# Side-chain swaps in an antibody Fv modelled against a Streptomyces DUF2171 protein

Target, a DUF2171 domain-containing protein from Streptomyces: MAAEQPTMLSHGKLPWPRETLVIDTVSERTGHLVGVIEERTKEGGKVVSRQAFMRPEGGGIEWDVPLERIKRVTEADKA

Starting antibody Fv: VH: EVKLVESGGGLVQPGGSLKLSCATSGFTFSDFNMYWVRQNSEKRLEWVAFIRNDGSKKFYADIVKGRFTISRDNAKNTLYLQMSRLKSEDTAMYYCTRSTPSGSSGAIIFGNLYDWGQGTLVTVSA VL: DIQMTQTTSSLSASLGDRVTISCRASQDVGYFVNWYQQKPDGTVKLLIFYADILESGVPSRFSGSGSGTDYSLTISNLEQEDIATYFCQQAVSKTVTFGGGTKLEIL

Backbone model:
Amino acid sequence: MAAEQPTMLSHGKLPWPRETLVIDTVSERTGHLVGVIEERTKEGGKVVSRQAFMRPEGGGIEWDVPLERIKRVTEADKA
Amino acid sequence: EVKLVESGGGLVQPGGSLKLSCATSGFTFSDFNMYWVRQNSEKRLEWVAFIRNDGSKKFYADIVKGRFTISRDNAKNTLYLQMSRLKSEDTAMYYCTRSTPSGSSGAIIFGNLYDWGQGTLVTVSA
Amino acid sequence: DIQMTQTTSSLSASLGDRVTISCRASQDVGYFVNWYQQKPDGTVKLLIFYADILESGVPSRFSGSGSGTDYSLTISNLEQEDIATYFCQQAVSKTVTFGGGTKLEIL
Repeated sequence: MAAEQPTMLSHGKLPWPRETLVIDTVSERTGHLVGVIEERTKEGGKVVSRQAFMRPEGGGIEWDVPLERIKRVTEADKA
Repeated sequence: EVKLVESGGGLVQPGGSLKLSCATSGFTFSDFNMYWVRQNSEKRLEWVAFIRNDGSKKFYADIVKGRFTISRDNAKNTLYLQMSRLKSEDTAMYYCTRSTPSGSSGAIIFGNLYDWGQGTLVTVSA
Repeated sequence: DIQMTQTTSSLSASLGDRVTISCRASQDVGYFVNWYQQKPDGTVKLLIFYADILESGVPSRFSGSGSGTDYSLTISNLEQEDIATYFCQQAVSKTVTFGGGTKLEIL
């Protein structure tokens, strides 16, 4: 059953510093990590979802995917 | 160029109804979540309603829930707000705003309001 | 719900000055704070999102800072076009909320 409990949103812990270049392993889109948002139940505080937010290089409108989908892009990966 | 043009505001009696429209251009309307935000005579900003890019989710501020209905027609690139049982406290400038594209899961909704229209004035007065 | 408070409702400054506008959230919002500029004609623009990232086309004299519950917008080297009301807004909760606004006037 989908969560019908009241929920709240809060910031989540970043796995890497803000502006780290990351890749969505499903779409293969890259961007700079700007934040994580968690959805939790108001009662009990259980995590319902975590989304990572990325900004395209050069700016523009950010996009999000489930946090577990992103991985860090290293300098070697960019060569 | 992104354009958002609201219309449908006017003077209405308490208990009356109005339907606001927001004609959009300059972007792929069906990709973006949309909000209605209002500004009262004291210049305070309040969100009113949210609709997901595909129309599958709608959320309302508590003060308008049950009286207002947000909708969109992606074929016509137009956002709507049906307002019913209007009260004096609904008097405000109503803005159409473009928000984020939908996320991959659709689970979390954020209110970055990238583009704002010029607004349409609704006055509820006896 | 998360309340956003701008205790300063109006502020006067001179051309070339540096001003700082404050915003306090009722709970930790983790950098999910946006700033908007509303010109006297009613036009609203997003200036800053995620506390300190400038929207495209915004002059570098605008900057954002803060963390937790306390956030600020700083305008350096004030120009005439900066006459506006500035609003903070939390972007965390489903119920988006705004500060009461700070009107900037230039002497």

The target site comprised strand residues L9–H11, E19, V34–E39, S49–Q51, F53, R55 and W63–P66, together with loop residues R18, I61 and E62. Residues were numbered sequentially along each chain, not by an antibody convention.

All structures and outcomes were computed from a predicted interface, not measured. Each variant was compared with its parent, the best design up to that point. The first parent was the starting Fv, which could not be placed on the target with confidence.

## Light-chain V92→P

Under V92→P, in CDR-L3, the predicted affinity barely moved. Proline keeps a small nonpolar side chain while restricting the backbone. Neither version had a reliable pose, so no contacts could be compared, and the valine was kept.

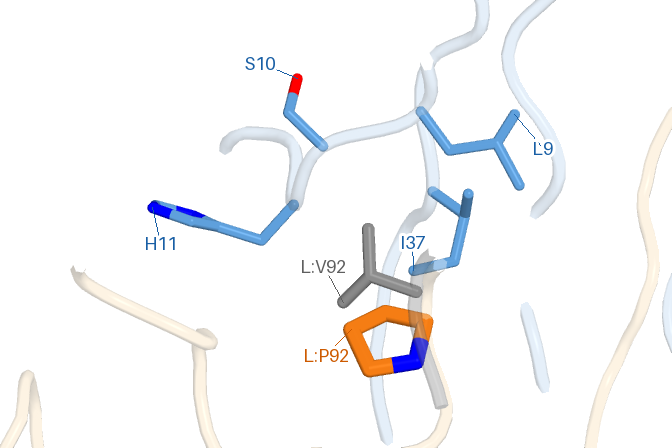
Light-chain V92→P with target L9, S10, H11 and I37, showing the old side chain in gray, the new one in orange and target residues in blue. The close-ups each come from a single predicted structure, whose polar contacts are dashed; the text counts only contacts that most of the models share.

## Light-chain V92→F

Against the parent, V92→F likely lost on binding. The pose was again uncertain before and after. Since proline had been tolerated, the position may have had too little room for an aromatic ring, although no contacts could confirm this. The swap was dropped.

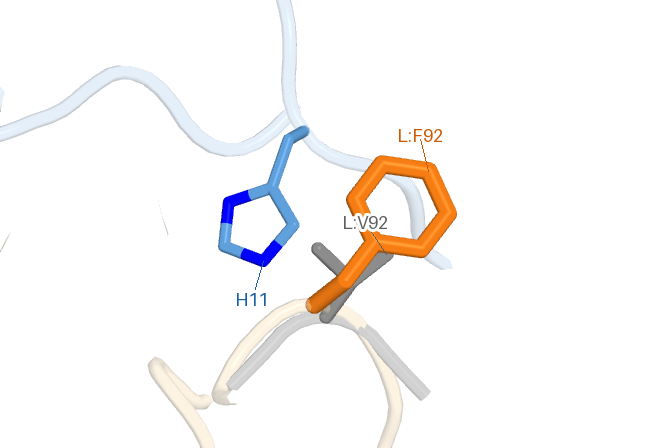
Light-chain V92→F with target H11, the old binder laid onto the new pose.

## Heavy-chain S105→N

With S105→N in place in CDR-H3, predicted binding stayed about level. Asparagine is a modestly larger polar residue with more ways to form hydrogen bonds, but the complex remained poorly defined. The serine stayed.

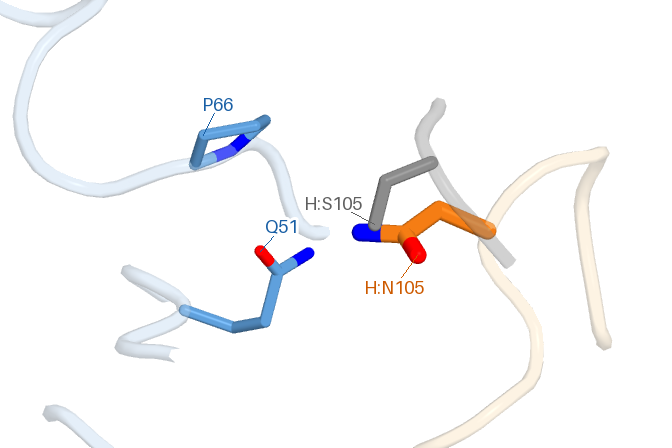
Heavy-chain S105→N with target Q51 and P66.

## Heavy-chain P101→R

As a result of P101→R, also in CDR-H3, predicted affinity was gained. Where the proline design had lacked a dependable pose, the new arginine hydrogen-bonded to the backbone of target I61 and packed against that residue.

Arginine offers both a long stem that can lie against a hydrophobic side chain and donors suited to exposed backbone carbonyls. Removing proline also restores a backbone NH and loosens the loop. Either effect could have contributed. This variant became the parent.

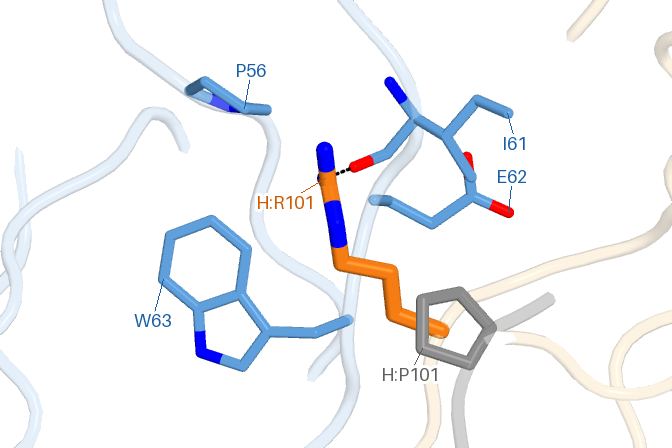
Heavy-chain P101→R with target P56, I61, E62 and W63.

## Light-chain F32→Q

F32→Q, in CDR-L1, probably impaired binding severely. The phenylalanine had packed against target H11, G35 and I37, and with glutamine the Fv no longer docked convincingly.

Because glycine has no side chain, it leaves a flat stretch of strand that an aromatic ring can cover while touching the residues nearby. A flexible, polar amide was presumably a poor substitute on that surface. F32 was retained.

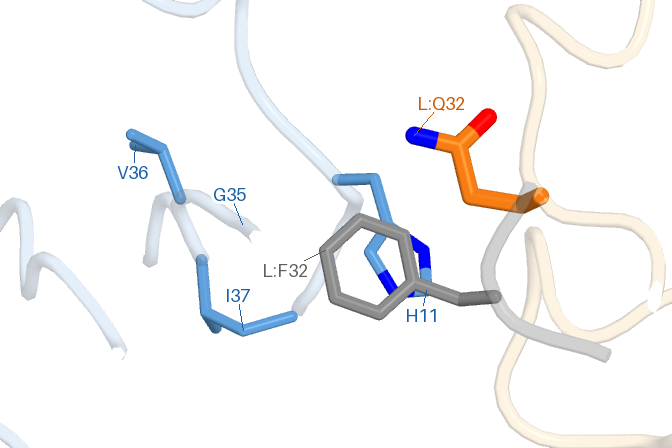
Light-chain F32→Q with target H11, G35, V36 and I37.

## Heavy-chain R98→K

Once R98→K was introduced at the base of CDR-H3, the Fv became a weaker binder in the prediction. The arginine had only grazed target I61, yet the lysine variant had no trustworthy pose. So slight a contact did not explain the loss, and keeping the positive charge was not enough to prevent it. The swap was discarded.

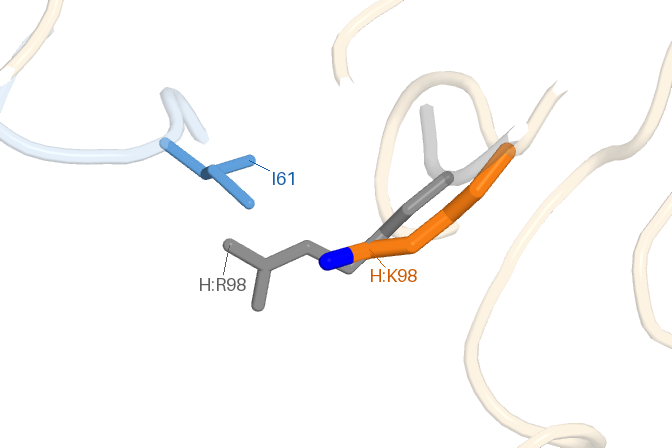
Heavy-chain R98→K with target I61.

## Light-chain Y31→D

Under Y31→D, in CDR-L1, the modelled affinity moved downward. The tyrosine had packed on target R18, whereas the aspartate left the pose uncertain.

An acidic residue could in principle pair with arginine. Aspartate is short, however, and lacks the broad face that a ring lays against an arginine side chain, which may have mattered more than charge here. Y31 was kept.

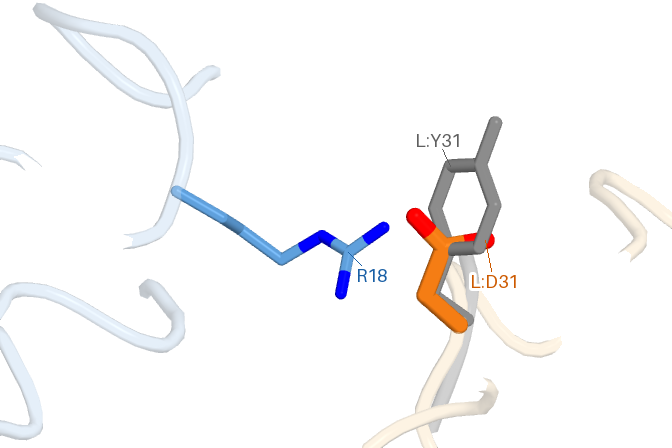
Light-chain Y31→D with target R18.

## Heavy-chain R98→Y

Against the parent, R98→Y likely tied on binding. The faint touch on target I61 gave way to no persistent target contact, and light-chain Y50 lost its hydrogen bond to target E62.

With tyrosine tolerated and lysine not, position 98 did not seem to need a charge. A large, planar group, which arginine and tyrosine share, may instead have supported the base of the loop. The parent was unchanged.

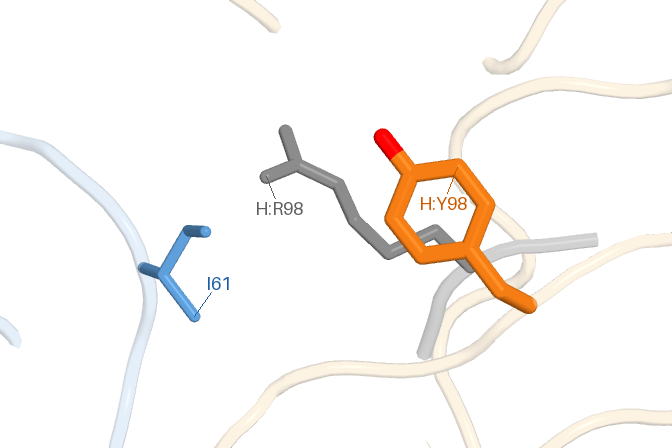
Heavy-chain R98→Y with target I61.

## Light-chain T95→P

With T95→P in place in CDR-L3, predicted binding rose. Neither residue made lasting contact with the target, and heavy-chain N112 lost a hydrogen bond to target E62, so the contacts did not account for the gain.

Proline is common at this point in kappa light chains, where it helps shape CDR-L3, and an indirect effect on the loop was plausible. The variant, carrying heavy-chain R101 and light-chain P95, became the parent.

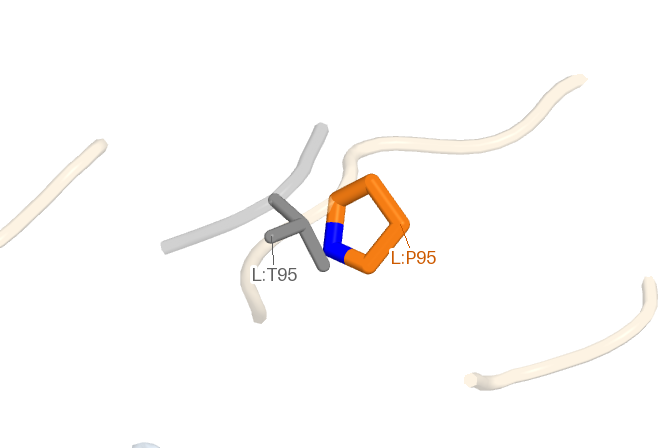
Light-chain T95→P, with no target residue near enough to be drawn.

## Light-chain F32→Q in the P95 background

As a result of F32→Q in this parent, much of the predicted affinity was lost. The ring had again rested on target H11, G35 and I37, and glutamine again left no well-defined complex. The same result in both backgrounds supported a need for hydrophobic cover on this patch, and F32 remained.

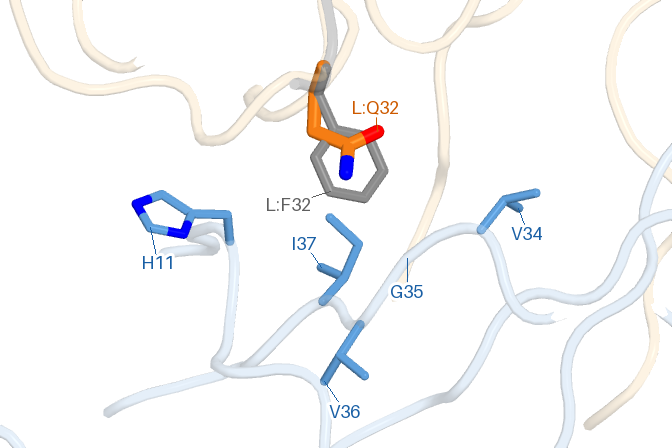
Light-chain F32→Q with target H11, V34, G35, V36 and I37.

## Heavy-chain Y114→R

Y114→R, near the end of CDR-H3, probably impaired binding greatly. The tyrosine had packed on target I61 and E62 and hydrogen-bonded to E62. With arginine, the pose could no longer be assigned with confidence.

A salt bridge to the glutamate was chemically possible, but tyrosine appeared to suit this loop better by combining a rigid packing surface with a hydroxyl donor. The swap was rejected.

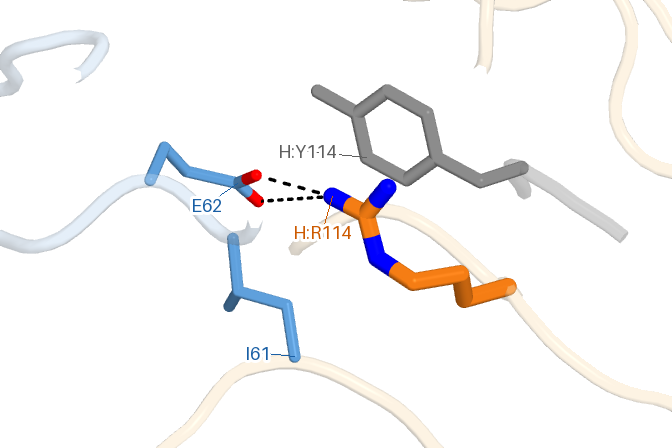
Heavy-chain Y114→R with target I61 and E62.

## Heavy-chain S105→Y

Once S105→Y was introduced, the Fv was predicted to bind more weakly. The serine had made no consistent target contact, while the tyrosine packed on target P66 and R69 and hydrogen-bonded to R69.

The added contacts therefore did not yield a better interface. Fitting a bulky ring may have strained the CDR-H3 tip, which would be consistent with the earlier tolerance of the smaller asparagine. S105 was kept.

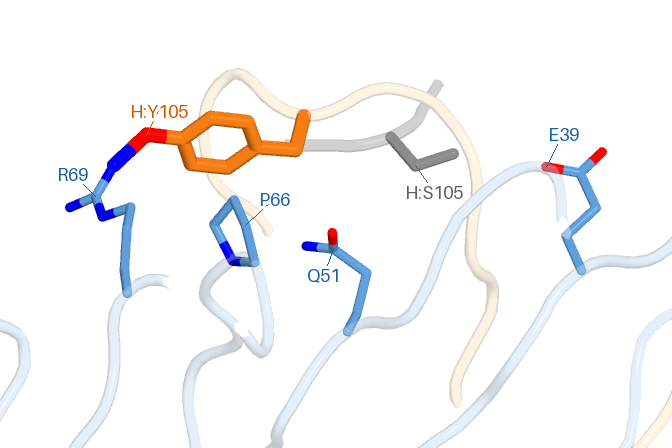
Heavy-chain S105→Y with target E39, Q51, P66 and R69.

## Heavy-chain S105→R

Under S105→R, the computed affinity moved sharply downward. Unlike the serine, the arginine packed on target P66. Heavy-chain N112 regained its hydrogen bond to target E62, but light-chain D28 lost one to target H11.

A change as distant as CDR-L1 suggested that the Fv had shifted on the target. Taken together, the swaps at position 105 pointed to a preference for a small, neutral side chain, and the serine was again retained.

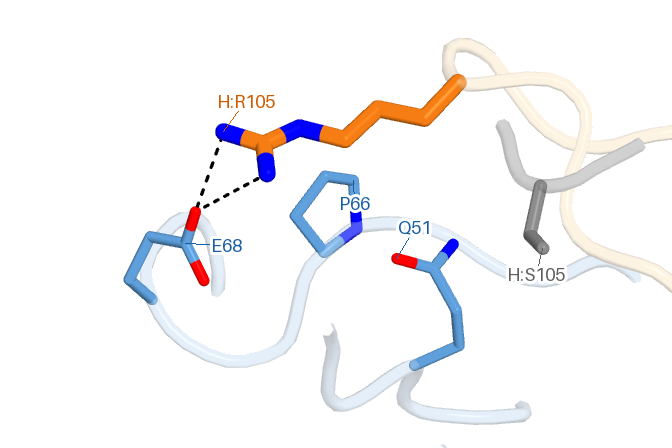
Heavy-chain S105→R with target Q51, P66 and E68, the old binder laid onto the new pose.

## Heavy-chain S99→T

Against the parent, S99→T, early in CDR-H3, likely tied on binding. Both residues merely brushed target I61, but contacts changed further along the loop. Heavy-chain S104 gained a backbone-to-backbone hydrogen bond with target D64, and heavy-chain I109 came to pack on target F53. Meanwhile, heavy-chain I108 left target L9 and heavy-chain F110 left target I37.

The extra methyl group seemed to rearrange the loop, with gains and losses roughly cancelling. The swap was not carried forward.

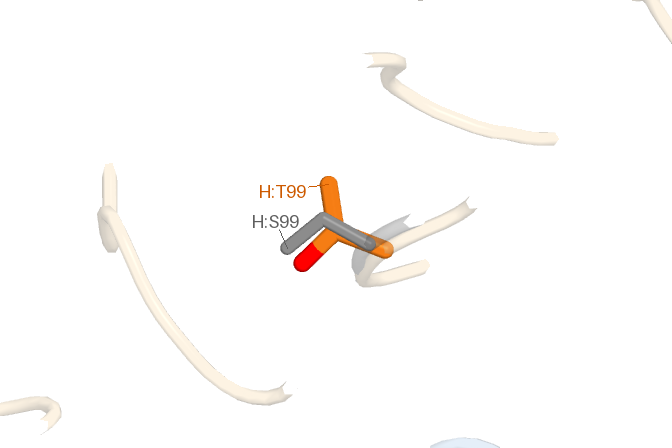
Heavy-chain S99→T, with no target residue near enough to be drawn.

## Heavy-chain F110→L

With F110→L in place in CDR-H3, predicted binding rose substantially. The leucine packed on target I37, F53 and E62, just as the phenylalanine had. The difference lay at nearby heavy-chain I108, which left target L9 and packed on target E38, E39 and S49.

The smaller side chain probably preserved the hydrophobic contact while letting the loop settle more closely on the strands. This swap was kept.

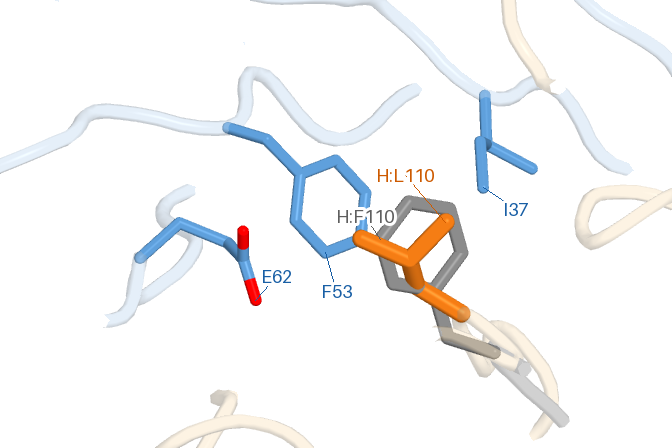
Heavy-chain F110→L with target I37, F53 and E62.

## Final design

The best design combined heavy-chain P101→R/F110→L with light-chain T95→P. It was predicted to bind far better than the starting Fv, and its interface was modelled with confidence.

Final sequences: VH: EVKLVESGGGLVQPGGSLKLSCATSGFTFSDFNMYWVRQNSEKRLEWVAFIRNDGSKKFYADIVKGRFTISRDNAKNTLYLQMSRLKSEDTAMYYCTRSTRSGSSGAIILGNLYDWGQGTLVTVSA VL: DIQMTQTTSSLSASLGDRVTISCRASQDVGYFVNWYQQKPDGTVKLLIFYADILESGVPSRFSGSGSGTDYSLTISNLEQEDIATYFCQQAVSKPVTFGGGTKLEIL

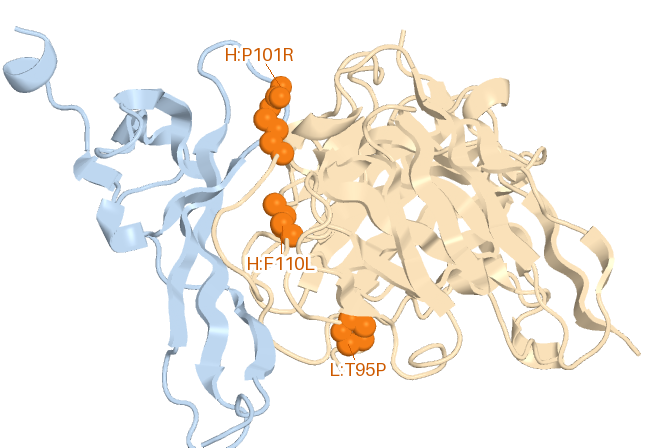
The whole final complex, with the target in pale blue, the binder in pale orange and the side chains that differ from the start as orange spheres.

## What the predictions favored at this site

On the target strands, the predictions favored hydrophobic cover of the appropriate size. Light-chain F32 laid an aromatic ring over target H11 and G35–I37, with compact light-chain V92 against target S10, H11 and I37. Aliphatic heavy-chain I108 and L110 covered target I37 and F53, with I108 also reaching target E38, E39 and S49–Q51.

Around target I61 and E62, the favored side chains both packed and donated hydrogen bonds, as heavy-chain R101 and Y114 did. Heavy-chain N112 and light-chain Y50 also bonded to target E62 in the final model. Target R18 met the ring of light-chain Y31 and formed a salt bridge with light-chain D52, which was never varied. Away from direct contact, proline was preferred at light-chain 95, and arginine or tyrosine over lysine at heavy-chain 98.

The predictions disfavored trading the rings at light-chain 31, light-chain 32 and heavy-chain 114 for the polar or charged residues tried, even where the new charge complemented the target. They also disfavored extra bulk at light-chain 92 and at heavy-chain 105, where a small polar residue sufficed.